Antibody substitutions against a Leptospira HIT domain-containing protein

Target, a HIT domain-containing protein from Leptospira (residues unprefixed): MNCPICEAHKNESQFLYQNEDWILRKAGQNLEGYLYMEHRKHRESWFGLGIGEFENYGRAFHKATEILKEYNPEKMYIVAIAEKVPHLHVHLIPRYENQEKGLDHIAKATGPGFPKPM

Starting antibody Fv (heavy chain H:, light chain L:, each numbered sequentially): VH: EVQLVESGGGLVQPGRSLRLSCTASGFKFSFFDMSWVRQAPGKGLEWVAEIDFSGYKYHTEYAESVKGRFTISRDDSKSIVYLQMNSLRTEDTALYYCTRYINNDVQLPDYDDYDMEVWGKGTTVTVSS VL: DIQMTQSPSSVSASVGDRVTITCRASQSISHFLNWYQQKPGKAPKLLIYAADVLLSGVPSRFSGSGSGTDFTLTISSLQPEDFASYFCQQVYSSTRTFGGGTKVEME

Computed backbone of the complex, before any changes:
């Protein structure tokens, strides 16, 4: 399987939390508090997950909110697309005071390679 | 060190074909989108083609000016991207750059220059009678 | 393909001058616009993405602005190393077209 997320999971140096189903890791973007929450296995569909995986999602997501709270953002954006990299993952993107809102913030926070509508 | 090295350029007559190669090193080639951009002598940049990385079925896109004549492809086992150029025209004369485009939604922790676009030095194609 | 009209095609300027380059898209591209610098004999270098976000290591005298169809690159105080060609590129559509370029030359 040629998957960047699977490859990233071989190195635990950026892991902030993990459970049976999910890994929470620090993203490499220049925005403090930007996190990835990724399924621990290579899964490509939300529709195939069991209830236990969703319960563990809630635990990982709660841990993420505790971490982001320390950065004191005004909002946390939650973006789940997984088209370019189909391995299930969620972008957790803090928005701080005086930053642009909505899609402008998401595009700028993710970097020059963020997938665009087309 | 991240490098892209283009080859296969040369002088060809209109209507003929040429295949360009771009050999990549210093990074996980199979995780990156690759593209070709050309620059005619003394002119601006023209985006030519793009091929997505292997995890997304190698989806391709082409500039209208080359659609139907050029084919981009890649061989991840050899870390090479190709540009097959058929039915060449004099207006295809240019310096052809290979580029590493970051078009994924996950940053890798082990690559210091992961979010950098990388360009080769280019290979020259001259289409002339 | 989305057409990008860049102006001026060239500008003569001196060290210390403020230089402004504009780029217009044939349809709205929101803020999905890159700016590149190309020095003679070299490959282009990305300076700005998302219309106004500087890449790491790009001097703060470079700035970008705009959204929709009208975009501007500004060099607040031109330095000797800034004499180069500059290109905008839309990355809104999958066919990522460039503007025609602006050559910034020593007066």
């Amino acid at each position: 399987m040629n998957c960047p997320i699977c490859e990233a999971h071989k190195n635990e140096s950026q892991f902030l939390y993990q459970n049976e189903d999910w890994i929470l890791r620090k993203a490499g973007q220049n925005l403090e508090g930007y996190l990835y929450m990724e399924h621990r296995k290579h899964r490509e569909s939300w529709f195939g997950l069991g209830i236990g995986e969703f319960e563990n999602y809630g635990r990982a997501f709660h841990k993420a909110t505790e971490i982001l709270k320390e950065y004191n953002p005004e909002k946390m954006y939650i973006v789940a697309i997984a088209e370019k990299v189909p391995h299930l993952h969620v972008h957790l993107i803090p928005r701080y005071e005086n930053q642009e809102k909505g899609l402008d913030h998401i595009a700028k926070a993710t970097g020059p390679g963020f997938p665009k509508p087309m | 060190e991240v490098q892209l090295v283009e080859s296969g350029g040369g002088l060809v007559q209109p209507g003929r074909s040429l295949r360009l190669s771009c050999t990549a090193s210093g990074f996980k080639f199979s995780f990156f989108d690759m593209s070709w951009v050309r620059q005619a002598p003394g002119k601006g940049l023209e985006w030519v083609a793009e091929i997505d990385f292997s995890g997304y079925k190698y989806h391709t896109e082409y500039a209208e000016s080359v659609k139907g004549r050029f084919t981009i492809s890649r061989d991840d086992s050899k870390s090479i991207v190709y540009l097959q150029m058929n039915s060449l025209r004099t207006e295809d004369t240019a310096l052809y750059y290979c580029t590493r485009y970051i078009n994924n939604d996950v940053q890798l922790p082990d690559y210091d220059d992961y979010d950098m676009e990388v360009w080769g030095k280019g290979t020259t194609v001259t289409v002339s009678s | 393909d989305i057409q990008m009209t860049q102006s001026p095609s060239s500008v003569s300027a001196s060290v210390g001058d403020r230089v402004t380059i504009t780029c217009r898209a044939s349809q709205s591209i929101s803020h999905f616009l890159n700016w590149y610098q190309q020095k003679p004999g070299k490959a282009p270098k990305l300076l700005i993405y998302a219309a106004d976000v500087l890449l790491s290591g790009v001097p703060s005298r470079f700035s970008g602005s705009g959204s929709g169809t009208d975009f501007t690159l500004t060099i607040s105080s031109l330095q000797p190393e800034d004499f180069a060609s500059y290109f905008c590129q839309q990355v809104y559509s999958s066919t990522r077209t460039f503007g025609g370029g602006t050559k910034v030359e020593m007066e």

Every structure and binding outcome here is a computational prediction, not a measurement.

1. L:Phe32 rests against the target's Ala107 and Lys116. Is L:F32Y good or bad for binding? Neither, by prediction, so the starting design remains the template, the best so far. Tyrosine keeps Ala107 and trades Lys116 for Pro117, suggesting that either ring serves.

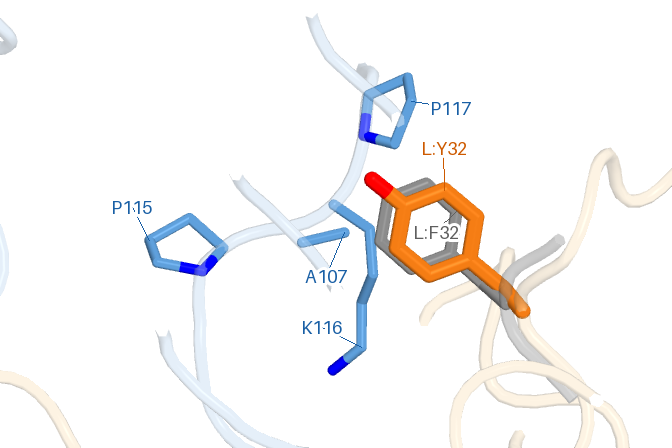
L:F32Y, with the old side chain gray, the new one orange, and target Ala107, Lys116 and Pro117 blue. Dashes in these pictures mark polar contacts in a single prediction; the text counts only contacts that most of the models share.

2. L:His31 hydrogen-bonds to Asp104 and touches Ala107, while L:Ala50 meets Lys108. Does L:H31Y + L:A50D bind better or worse than the template? Worse, the prediction says. The variant cannot be placed reliably on the target, so no contacts explain the loss.

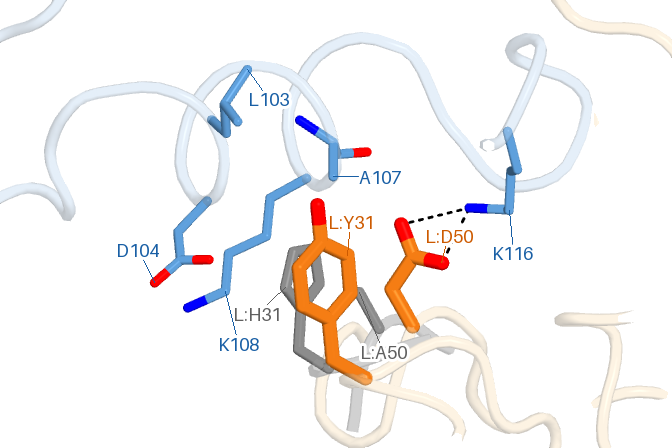
L:H31Y + L:A50D with target Asp104, Ala107 and Lys108.

3. H:Asn103 touches Lys84, and L:Asp52 forms a salt bridge with Lys108 near Glu100. Is predicted binding lower or higher after H:N103R + L:D52S? Lower. Arginine lies against Pro4, and serine hydrogen-bonds to Lys108. Either the lost salt bridge or added positive charge near Lys84 could be responsible.

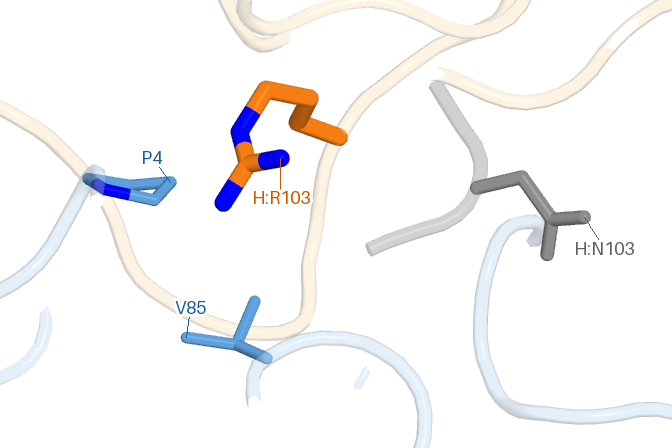
H:N103R with target Pro4 and Val85, the old binder overlaid on the new pose.

4. H:Asp33 makes a salt bridge with Lys84. Good or bad for binding: H:D33W? Very bad, as modelled. No dependable pose emerges, plausibly because tryptophan removes the charge pair and adds considerable bulk.

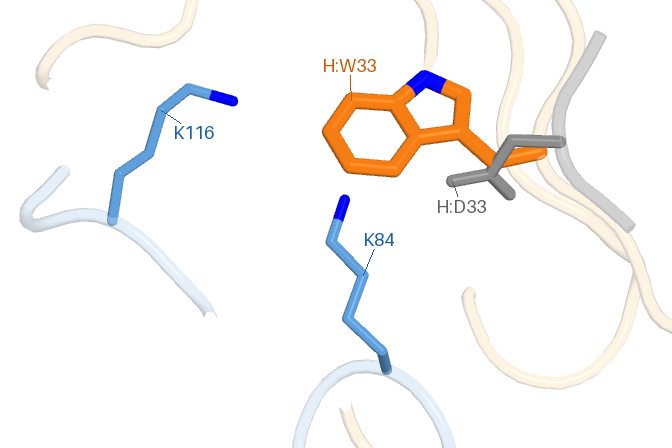
H:D33W with target Lys84 and Lys116.

5. H:Ser30 hydrogen-bonds to Asn2, while framework residue L:Tyr49 bonds to the Lys108 backbone and touches Gly111 and Pro112. Does H:S30F + L:Y49P leave binding better or worse? Neither; predicted binding is about equal. Phenylalanine leans on Asn2, and proline makes no lasting contact, so the old hydrogen bonds seem dispensable.

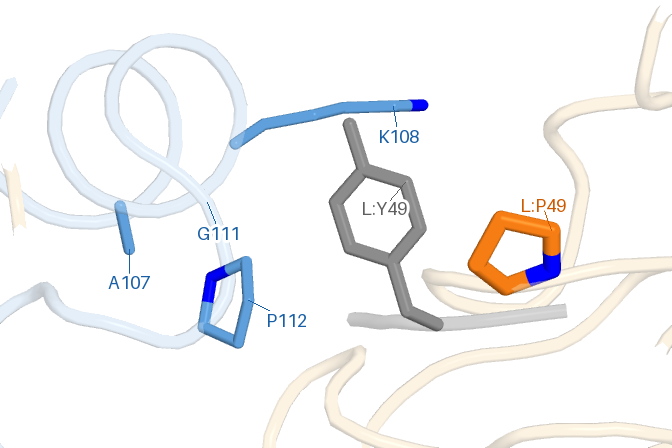
L:Y49P with target Lys108, Gly111 and Pro112.

6. H:Asp110 grazes Asn11, and L:Ser30 has no stable target partner. Is binding lower or higher after H:D110M + L:S30T? It is computed to be essentially the same. Methionine only brushes Glu7 and threonine finds no partner, suggesting that both positions are peripheral.

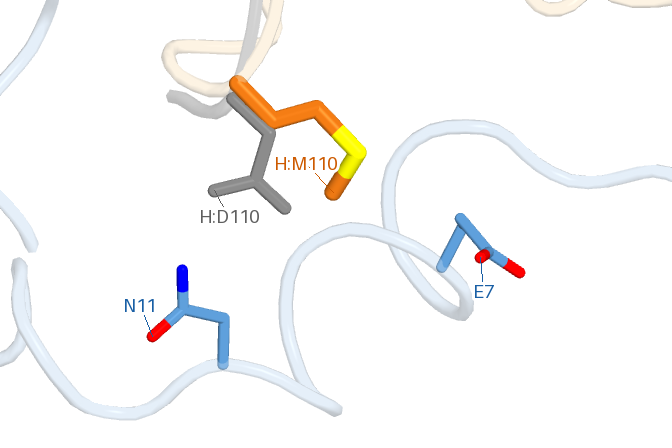
H:D110M with target Glu7 and Asn11.

7. H:Ile102 skims Pro112 and Gly113, while L:His31 contacts Asp104 and Ala107. Is H:I102Y + L:H31I good or bad for predicted binding? Good, and this variant becomes the template. Tyrosine only grazes Gly113, while isoleucine gives up the Asp104 hydrogen bond and settles against Asp104 and Lys108. Nonpolar packing along this target helix may help, but neither substitution can be credited alone.

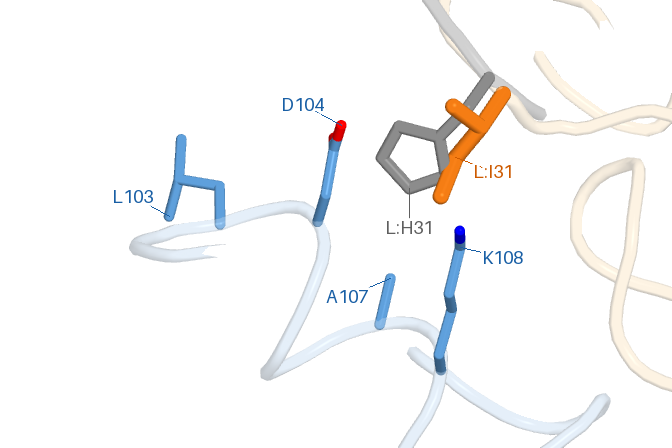
L:H31I with target Asp104, Ala107 and Lys108.

8. H:Gly55 lightly touches Lys84 and Pro86. Does H:G55S bind better or worse than the template? Neither; the predictions are about level. Serine adds a hydrogen bond to the Lys84 backbone, perhaps only repaying the cost of displacing water.

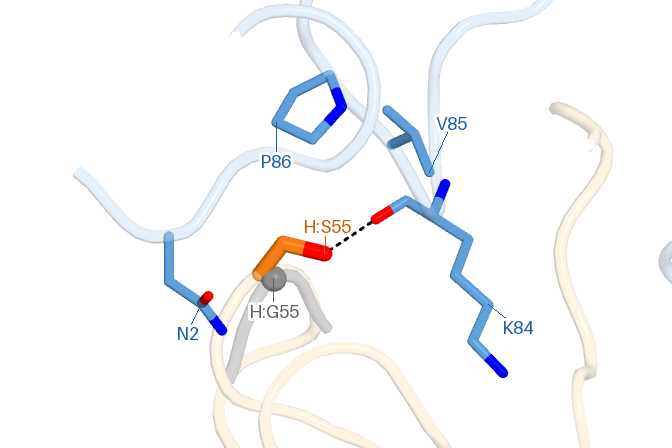
H:G55S with target Lys84, Val85 and Pro86.

9. H:Asn103 now just brushes Lys84 and Gly113. Is expected binding lower or higher after H:N103D? Essentially unchanged. Aspartate forms a salt bridge with Lys84 and meets Gly113, but contacts lost elsewhere, to Asn2, Glu83 and Val85, may offset this.

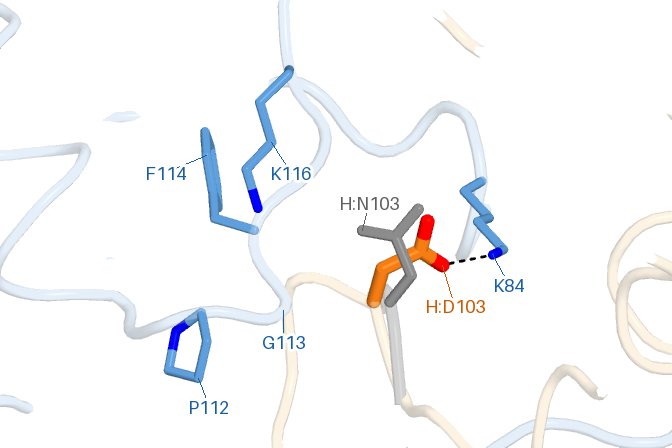
H:N103D with target Lys84 and Gly113.

10. H:Asn104 skims Lys84, Gly113 and Phe114, while H:Val106 nestles among Ile5, Tyr36, Val85 and His89. Good or bad for binding: H:N104D + H:V106I? Neither, as computed. Aspartate sits more snugly against the same neighbours and reaches Pro115. Isoleucine keeps valine's partners, so the pocket apparently accepts a slightly larger branched side chain.

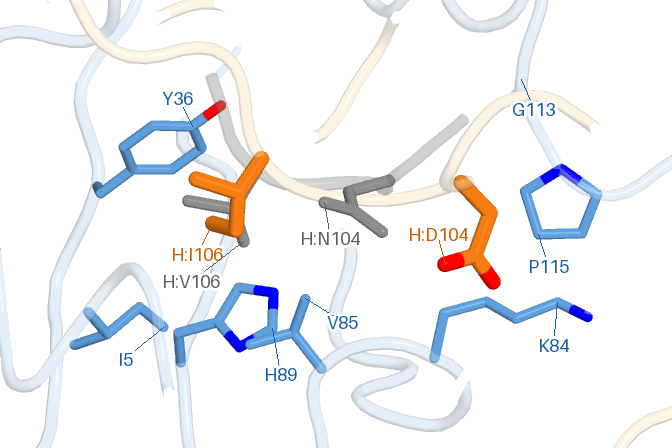
H:N104D + H:V106I with target Ile5, Tyr36, Lys84 and His89.

11. H:Asp113, in CDR-H3, has only glancing contact with Gln29 and Asn30. Does H:D113Y leave binding better or worse? Better, by prediction, and it joins the template. Tyrosine lies against Gln29 and Pro112 and hydrogen-bonds to the backbones of Thr110 and Gly113. Its ring probably fills space between target loops that aspartate cannot span, while retaining a polar tip.

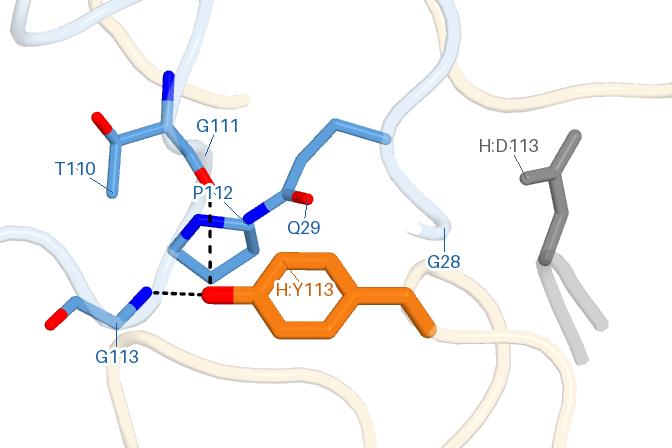
H:D113Y with target Gln29, Thr110, Pro112 and Gly113, the old binder overlaid on the new pose.

12. H:Asp52 now grazes Lys84, and H:Gln107 hydrogen-bonds to Gly28 and, through its own backbone, Tyr36. Is binding lower or higher after H:D52E + H:Q107L? Neither, as modelled. Glutamate forms a salt bridge with Lys84. Leucine rests on Gly28 and Gln29, its backbone bonding to Arg25 and Tyr36. These gains may balance the lost Gly28 bond.

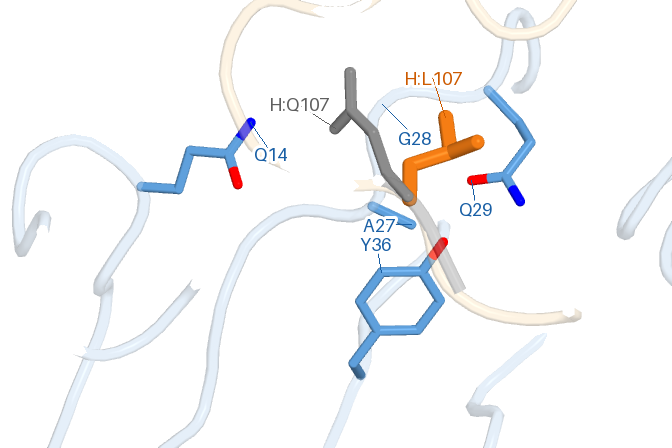
H:Q107L with target Gly28, Gln29 and Tyr36.

13. H:Gly55 brushes Asn2, Lys84 and Pro86, and H:Tyr102 just reaches Pro4. Is H:G55S + H:Y102E good or bad for predicted binding? Bad. Serine again bonds to the Lys84 backbone, while glutamate skims Pro112 and Gly113, and nearby CDR-H3 backbone bonds to Lys84 and Gln29 disappear. Since H:G55S alone is neutral on the earlier template, suspicion falls on H:Y102E.

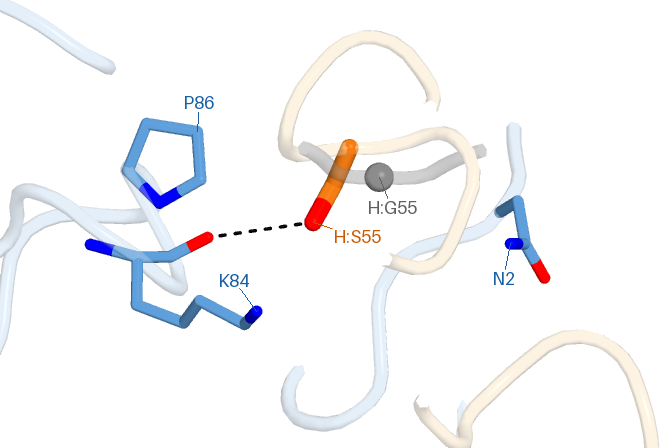
H:G55S with target Asn2, Lys84 and Pro86.

14. H:Asn104 touches Val85, and L:Tyr49 bonds to the Lys108 backbone while covering Gly111 and Pro112. Does H:N104Y + L:Y49F bind better or worse than the template? About equally, the prediction says. The new tyrosine adds Pro4 and Lys84 contacts. Phenylalanine keeps the packing without the hydrogen bond, which again appears optional.

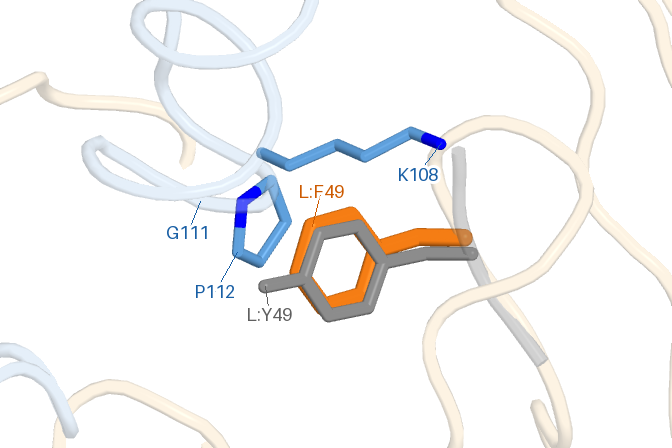
L:Y49F with target Lys108, Gly111 and Pro112.

15. L:Arg96, in CDR-L3, has no lasting target contact. Is computed binding lower or higher after L:R96P? Essentially the same. Proline also finds no partner, which probably explains the tolerance.

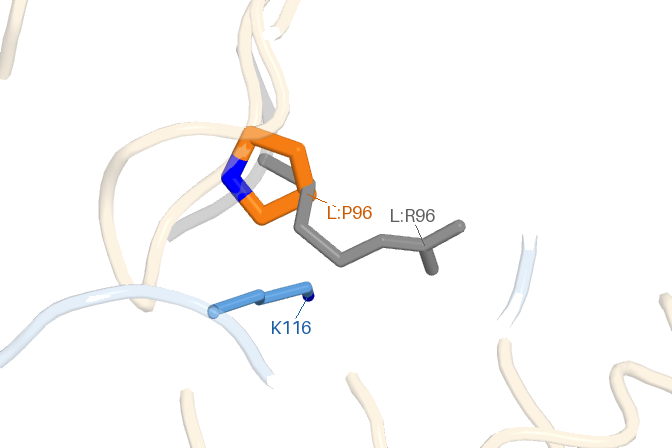
L:R96P with target Lys116.

16. H:Val106 sits among Pro4, Ile5, Tyr36, Val85 and His89. Good or bad for binding: H:V106F? Bad, by prediction. Phenylalanine gains Arg25 but loses His89, and H:Asn103 loses its backbone bond to Lys84. The ring is probably too large to fit without shifting the loop.

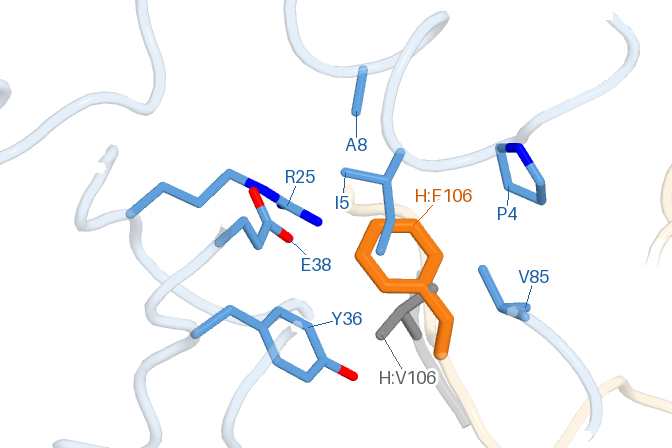
H:V106F with target Ile5, Arg25, Tyr36 and Val85.

17. H:Asn104 rests against Val85. Does H:N104D leave predicted binding better or worse? Worse. Aspartate leaves Val85 and only grazes Lys84 and Gly113, while neighbouring backbone bonds to Lys84 and Gln29 vanish. The same substitution is tolerated alongside H:V106I in variant 10, so its cost probably depends on the surrounding loop.

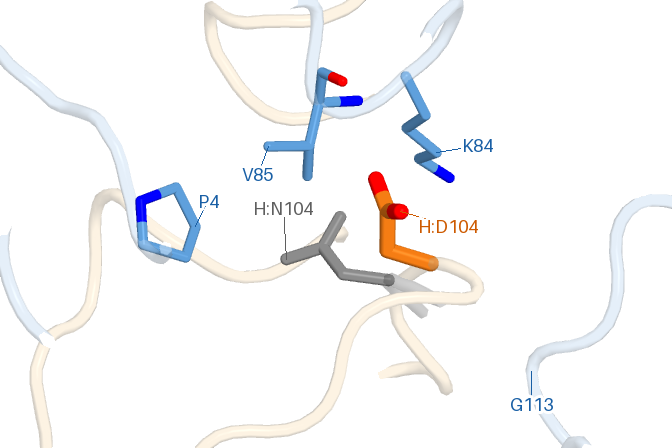
H:N104D with target Lys84, Val85 and Gly113.

The best design carries H:I102Y + H:D113Y + L:H31I and is predicted to bind far better than the starting antibody.

Final sequence: VH: EVQLVESGGGLVQPGRSLRLSCTASGFKFSFFDMSWVRQAPGKGLEWVAEIDFSGYKYHTEYAESVKGRFTISRDDSKSIVYLQMNSLRTEDTALYYCTRYYNNDVQLPDYDYYDMEVWGKGTTVTVSS VL: DIQMTQSPSSVSASVGDRVTITCRASQSISIFLNWYQQKPGKAPKLLIYAADVLLSGVPSRFSGSGSGTDFTLTISSLQPEDFASYFCQQVYSSTRTFGGGTKVEME

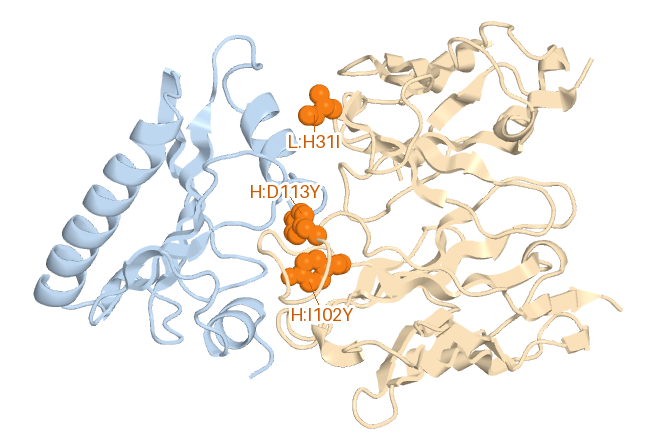
The final complex, with the target pale blue, the binder pale orange and the substituted side chains as orange spheres.

The predictions favor an interface centred on CDR-H3. H:Asp105 hydrogen-bonds to His89 and His91, a branched aliphatic side chain at H:106 fits beside Ile5, Tyr36 and Val85, and the H:107 backbone bonds to Tyr36. The clearest single gain is tyrosine at H:113, which combines ring packing with hydrogen bonds to the target backbone.

Around this centre, the favored design keeps acidic H:Asp33 against Lys84 and L:Asp52 against Lys108, with aromatic rings at H:31 by Pro4 and L:32 by Ala107. Tyrosine at H:102 and isoleucine at L:31 are favored as a pair.

The predictions argue against bulky rings at H:33 and H:106, against aspartate alone at H:104 in the final loop, and probably against glutamate at H:102. They also disfavor L:H31Y + L:A50D and H:N103R + L:D52S. Extra hydrogen bonds or salt bridges to the already engaged Lys84 bring no clear predicted gain.